# Nanobody variants against a Rotaria phosphatase domain-containing protein

The target was the Swiss Army Knife protein DSP-PTPase phosphatase domain-containing protein from Rotaria.

Target sequence, possibly a single domain: MNNYININVVHDSMPPYFSWIEDGVLAASAQPFHHSHMQYLRSHRIHLIVNIGIDTPPYSNVFKYVCFSIAEHCCPTFEQIIDFINLVSSARDHGEPILIQSIRGQGTLAIFIACYLAVRWTCSAEVAINSLIKIRPASFDNDIQKNNVKHFVTYWHKCHTQLNV

Starting nanobody, numbered sequentially along the chain: QVQLQESGGGLVQPGGSLRLSCAASGFSIRNHIMSWVRQAPGEGREWVSFILPSTGSAYYADSVKGRFTIARDNVKNTLYLLMDSLKSDDTAVYYCAKDGFFSYSRYGGYWGQGTQVTVSS

Predicted complex (target, then binder):
Amino acid sequence: MNNYININVVHDSMPPYFSWIEDGVLAASAQPFHHSHMQYLRSHRIHLIVNIGIDTPPYSNVFKYVCFSIAEHCCPTFEQIIDFINLVSSARDHGEPILIQSIRGQGTLAIFIACYLAVRWTCSAEVAINSLIKIRPASFDNDIQKNNVKHFVTYWHKCHTQLNV
Amino acid sequence: QVQLQESGGGLVQPGGSLRLSCAASGFSIRNHIMSWVRQAPGEGREWVSFILPSTGSAYYADSVKGRFTIARDNVKNTLYLLMDSLKSDDTAVYYCAKDGFFSYSRYGGYWGQGTQVTVSS
């Protein structure tokens, strides 16, 4: 019973497909849609939600929202991925975890997460992808998404080697 | 040393406009999340706006959406806040911040001494 709810504590329900990617730093889920999901997120000090996709999520006035609009069947730009990595790094520095979400909590969202893991732990795209799949088995829809992780990591290594950032 | 210096505040009538500036030194603003935060008398600090470094995408608190615009000049290493349609509720000290757009009081991100904006009849 992962979603056990006492009748007096309904607001503590997890959002659908919720996982911690990095404890106290980054969580992922499918789209929260119930007041209890919002209370659960706030109880874990989540104040910022990163939304992936073109649709506007059901907004709550207790969160800040960053939206990366990505058309269906398109991949995120490297600039979007870099901004996501910077957001997670700032969340870690401030001790205020963030949530990344999309309607399904899968697919394009996984590209962002795997790229973050590769940068965070200085590992290959393959290692980052496999680490994410262990946490969230249905993360990727296809090899195109995995190849996008590989392309970003190659770009990142090239920039890191040349610029020493 | 990281330094942030806010300027451009002042007294303005409701419906008026101001442009705040934040001159940064010791780091390049193009590589960091930059934000504006404000503190009204007797209140806690409230985030106003932030800008993401790579996409340049800007985000705003609901209370200022449509009225305020965050901008940056990466060559001059300067962050701006363009404020239009000012209301009395906008009266506050405005701070520019590096990387510190979440819990202002819990973590020592760097920000300047602030600039006072007063909106009154």

All structures and binding effects described here were computed, not measured.

## CDR3 and CDR2 along the target helix

Trial 1 made the replacement F101V in the nanobody's CDR3, where phenylalanine had rested against the target's helical residues L87 and S90. The variant ranked higher and became the working design. V101 gave up that packing and formed a backbone hydrogen bond to target K64, on a strand. The smaller side chain may have let the loop settle closer to that strand.

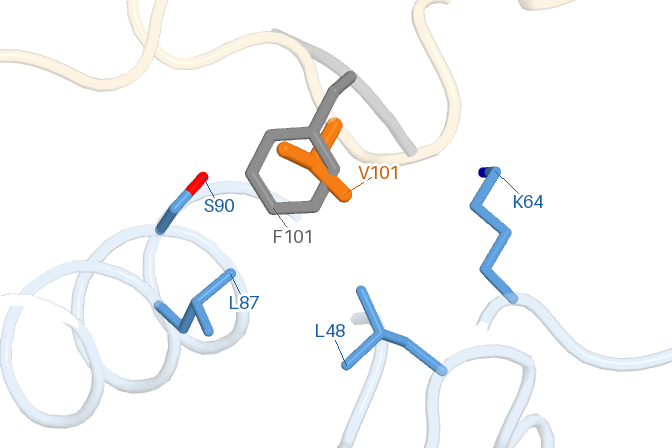
F101V, with the old side chain in gray, the new one in orange, and target L48, K64, L87 and S90 in blue. The close-ups each come from a single predicted structure, whose polar contacts are dashed; the description keeps to bonds found in a majority of the models.

Trial 2 combined L52S/S54D/D99K. In CDR2, L52 had packed against target F68, D83 and L87, while S54 touched target E79 and I82 and hydrogen-bonded to D83. In CDR3, the D99 backbone had bonded to target H94. Predicted binding was greatly reduced, and the variant was dropped. It could not be placed reliably on the target. Losing leucine's bulk and bringing an aspartate near acidic residues were both plausible causes, though neither was isolated.

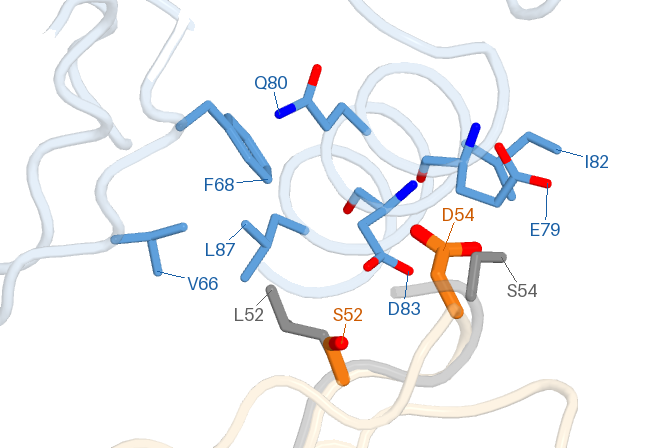
S54D and L52S laid onto the earlier design's pose, near target F68, E79, D83 and L87.

Trial 3 introduced G100N/S103P/Y107G in CDR3. G100 had lacked a consistent partner, S103 had grazed target E96, and Y107 had leaned on target H94. This combination outperformed the working design in silico and was carried forward. N100 now packed against H94 and hydrogen-bonded to it, while G107 only brushed that histidine and P103 brushed target K64. Asparagine's amide suits a polar ring and may explain the gain, but the credit could not be divided.

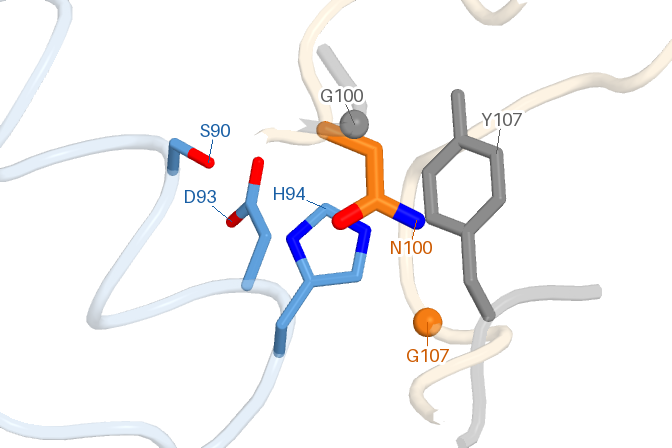
Y107G and G100N beside target S90, D93 and H94.

## Around target D83 and S90

Trial 4 tested T55N alone. This CDR2 threonine had nestled against target E79, Q80 and D83, bonding to D83 through both backbone and side chain. The variant ranked far lower, so T55 stayed. No dependable binding arrangement emerged. Although asparagine is also polar, it probably could not reproduce the fit of threonine's hydroxyl and methyl groups.

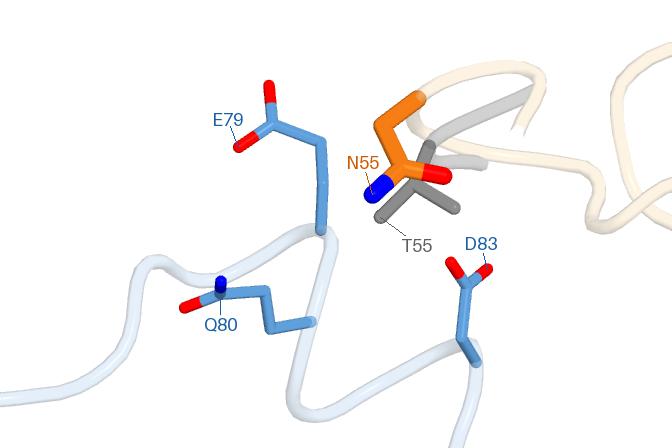
T55N with target E79, Q80 and D83.

Trial 5 made D99T in CDR3, at a residue whose backbone was by then bonded to target S90. The variant was predicted to bind much more weakly and was set aside. T99 kept the same bond, so the contacts did not explain the loss. The aspartate may have helped to shape the loop itself.

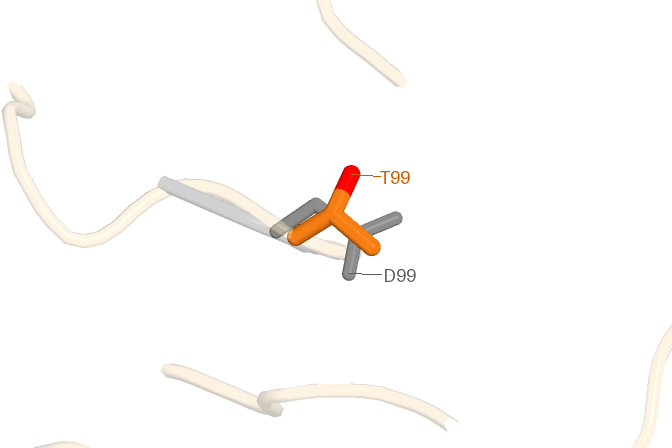
D99T, with no target residue near enough to be drawn.

Trial 6 paired S54H/T55N, replacing the two CDR2 hydroxyl residues that bonded to target D83 and lay against E79. It underperformed badly in silico and was not kept. H54 preserved serine's contacts and added packing against D83, but N55 retained only its backbone bond, and binder V101 lost its bond to target K64. Given trial 4, T55N could have been enough to cause the decline.

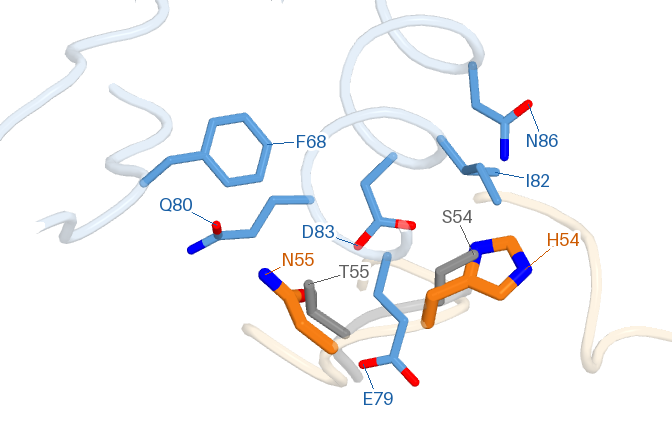
S54H and T55N among target E79, Q80, I82 and D83.

Trial 7 brought together N31Q/L52R. N31, in CDR1, had only skimmed target N86, whereas L52 sat against target F68, D83 and L87. The pair ranked far lower, leaving the working design in place. Without a trustworthy model of the complex the cause was uncertain, but a long, charged arginine would likely fit poorly between phenylalanine and leucine.

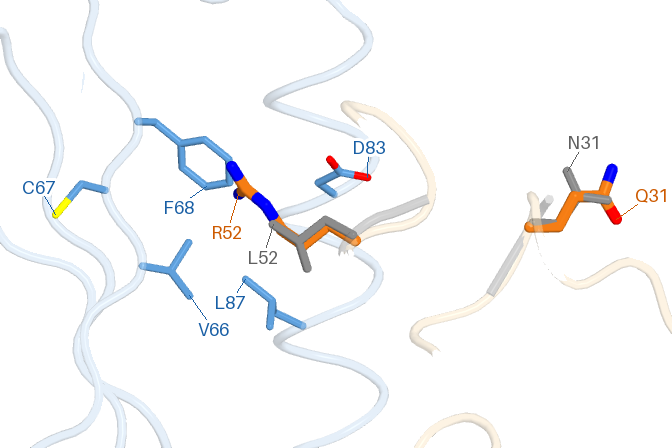
L52R and N31Q superimposed on the earlier design's pose, with target V66, F68, D83 and L87.

## The surface around target H94 and E96

Trial 8 applied G56T/F102Y/G108R. F102, in CDR3, had lain against target S90, A91, H94 and E96. The glycines had made only glancing contacts, G56 with target D83 and G108 with target D93 and H94. Predicted binding was reduced, and the replacements were discarded. Y102 kept only E96, while T56 and R108 stayed marginal. Tyrosine's added hydroxyl may have displaced the ring, although replacing the flexible glycines could also have mattered.

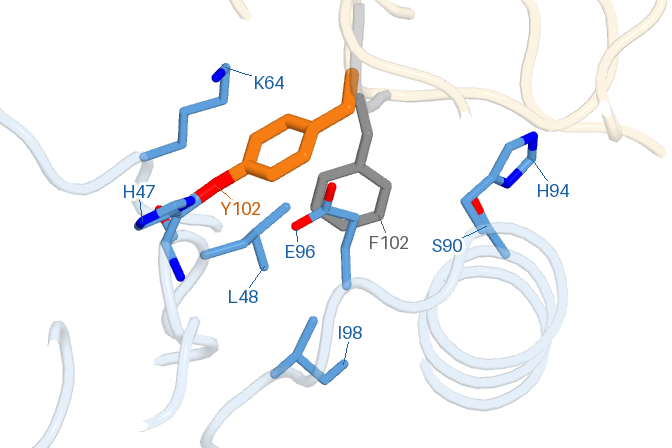
F102Y near target L48, S90, H94, E96 and I98.

Trial 9 made L52R/S54Y/F102H, altering two CDR2 residues beside target D83 along with the CDR3 ring that touched target A91 and H94. The variant ranked far below the working design and was rejected. Its position on the target was unresolved. It shared L52R with trial 7, making arginine a suspect, but a bulky tyrosine or a more polar ring could also have disrupted packing.

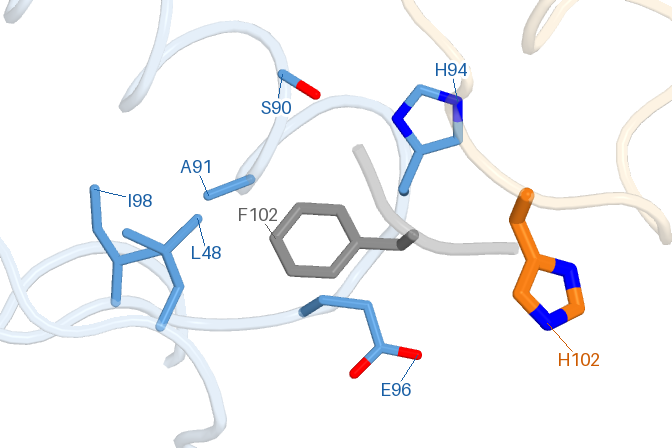
F102H laid onto the earlier design's pose, near target L48, A91, H94 and E96.

Trial 10 changed CDR3 with D99Y/N100Y/G109Q. The D99 backbone had bonded to target S90, N100 had bonded to and packed against target H94, and G109 had just reached H94. Much weaker binding was predicted, so none was retained. Y99 packed against S90 and H94, but Y100 and Q109 found no lasting partner, and binder F102 lost H94. Two adjacent large rings may have rearranged the loop.

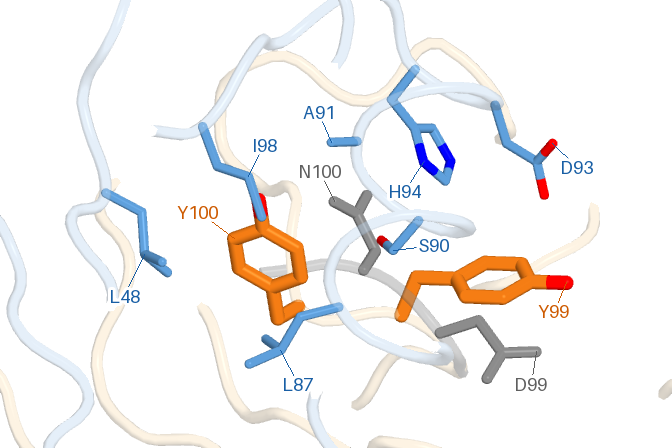
D99Y and N100Y beside target L87, S90, A91 and H94.

Trial 11 added acidic residues to CDR3 through P103E/R106E/G107D. P103 had lightly touched target K64, G107 had grazed target H94, and R106 had no regular contact. Predicted binding was essentially unchanged, and the working design stood. E103 formed a salt bridge with K64, while E106 and D107 did not engage the target. Binder N100 and V101 lost their hydrogen bonds to H94 and K64, respectively, which perhaps offset the new charge pair.

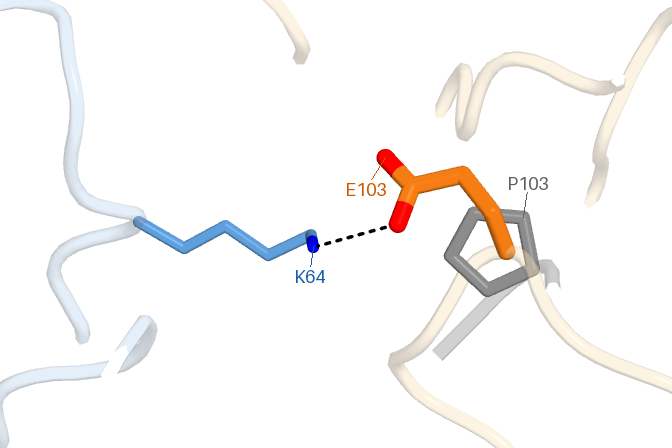
P103E and target K64.

Trial 12 tested G107K, replacing the glycine at the fringe of target H94. It ranked about the same, and glycine was kept. K107 did pack against H94, but restraining a flexible lysine may have cost as much as the contact provided.

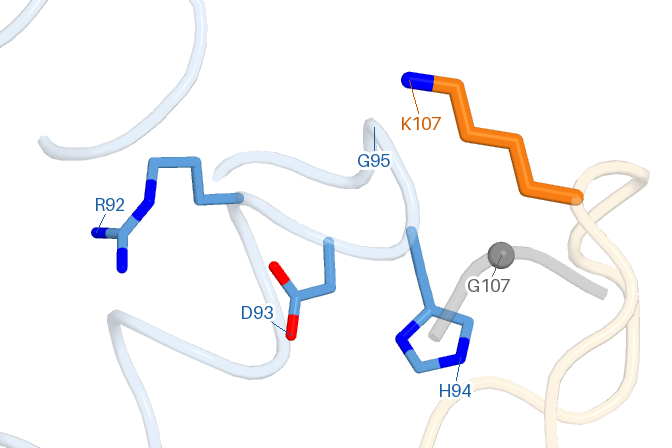
G107K alongside target R92, D93, H94 and G95.

## The acidic patch and neighboring strand

Trial 13 combined S54A/P103S. S54 had touched target E79 and I82 and bonded to D83 through backbone and side chain, while P103 had skimmed target K64. The variant was predicted to bind more tightly and became the working design. A54 kept the packing and backbone bond, and the restored S103 had no stable contact. Serine's side-chain bond to D83 disappeared, as did binder N100's bond to target H94, so the contacts offered no clear explanation. Alanine's methyl group may have suited the nonpolar I82, but S54A was not tested alone.

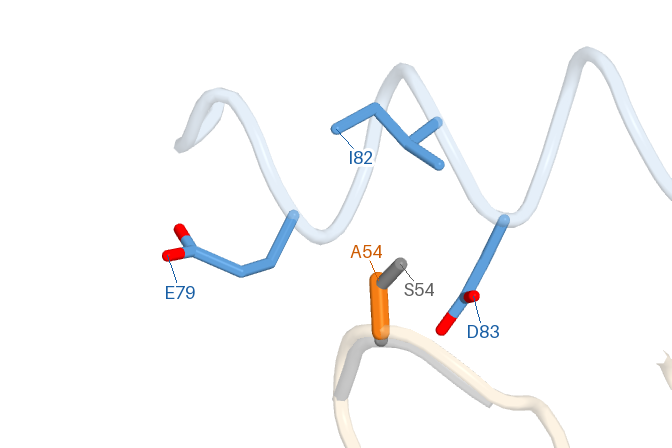
S54A with target E79, I82 and D83.

Trial 14 made F50L in CDR2, where the ring had covered the target's strand residues K64 and V66. Predicted binding fell sharply, and F50 remained. L50 made no persistent contact, and binder F102 left target A91 and H94 while gaining L48. Leucine was probably too small to span the gap, with effects that spread to CDR3.

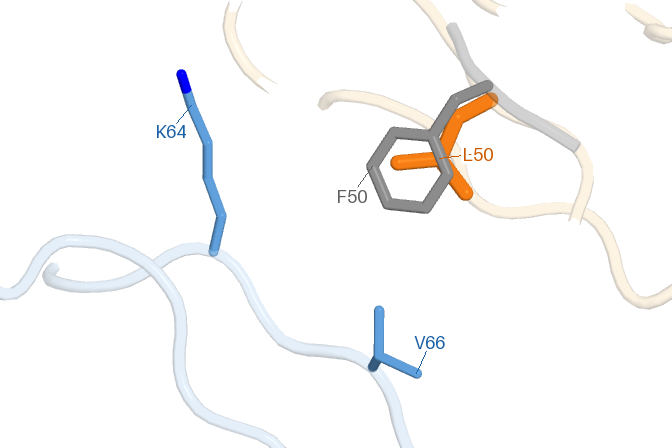
F50L with target K64 and V66.

Trial 15 paired P53N/D99T. P53, in CDR2, had made faint contact with target D83 and N86, and the D99 backbone had bonded to target S90. The variant underperformed by a wide margin in silico and was dropped. N53 gained a backbone bond to D83 and a hydrogen bond to N86, but T99 only grazed target S90 and H94. D99T had been damaging alone, so it was the likelier cause.

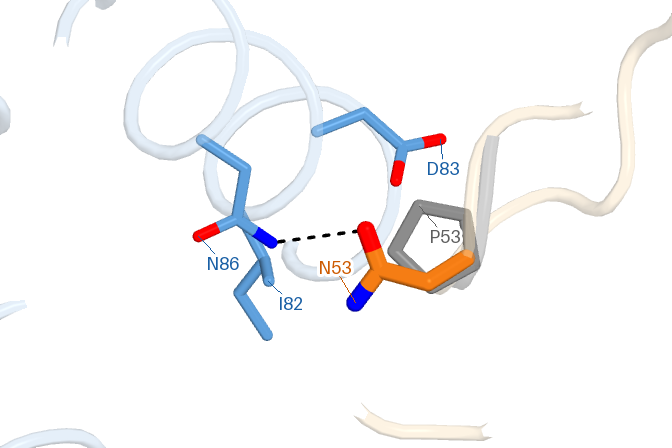
P53N near target I82, D83 and N86.

Trial 16 introduced I33R/G56L. I33, in CDR1, had rested on target N86 and L87, while G56 had brushed target D83. The variant ranked far lower and was not adopted. No convincing complex was obtained. A charged arginine beside L87 may have been unfavorable, or leucine may have strained CDR2 where glycine had allowed it to bend.

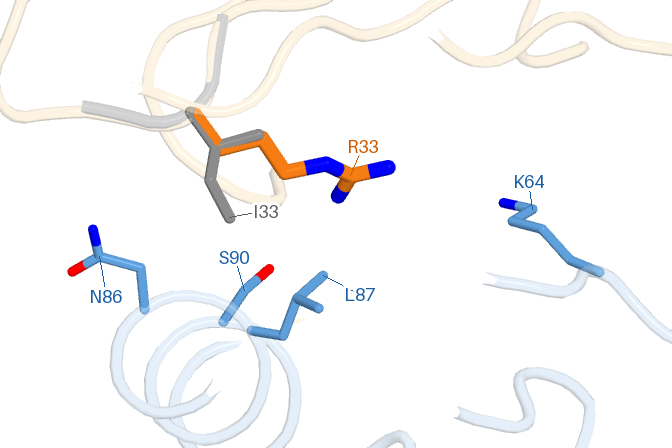
I33R overlaid on the earlier design's pose, with target K64, N86, L87 and S90.

## The whole interface

The best design overall came from trial 13. It carried S54A/G100N/F101V/Y107G, ranked far higher than the start, and had a confidently predicted interface.

Final nanobody sequence: QVQLQESGGGLVQPGGSLRLSCAASGFSIRNHIMSWVRQAPGEGREWVSFILPATGSAYYADSVKGRFTIARDNVKNTLYLLMDSLKSDDTAVYYCAKDNVFSYSRGGGYWGQGTQVTVSS

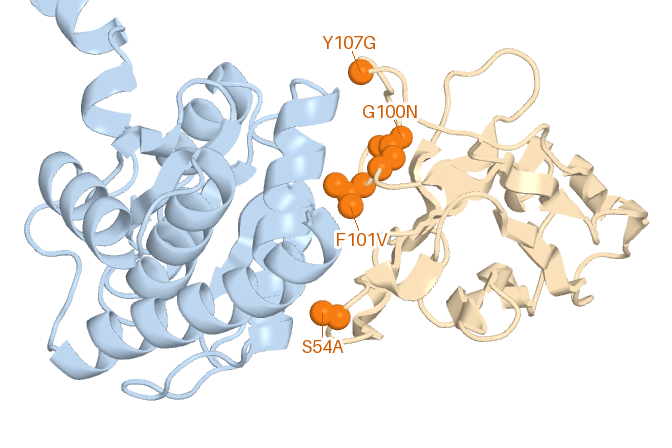
The final complex, with the target in pale blue, the binder in pale orange, and side chains that differ from the start as orange spheres.

The predictions favored nonpolar and aromatic side chains across the target's helix and strand. Binder I33 and L52 met target L87, with L52 also reaching F68, while binder W47, F50 and Y59 covered the strand around K64 and V66. At the target's acidic E79 and D83, they favored a small residue at binder position 54 and threonine at 55.

In CDR3, the favored combination was aspartate at 99, asparagine at 100 against target H94, a compact valine at 101, and phenylalanine at 102 against target A91, H94 and E96. In the final model, V101 touched target L48 and made backbone bonds to K64 and S90. Binder positions 103 and 107 appeared more tolerant.

The predictions argued against shrinking F50 to leucine, exchanging T55 for asparagine, or replacing D99. With less certainty, because the replacements came in groups, they also disfavored polar or charged residues at 52, arginine at 33, and more polar rings at 102. Preserving the existing packing generally counted for more than adding a hydrogen bond or salt bridge.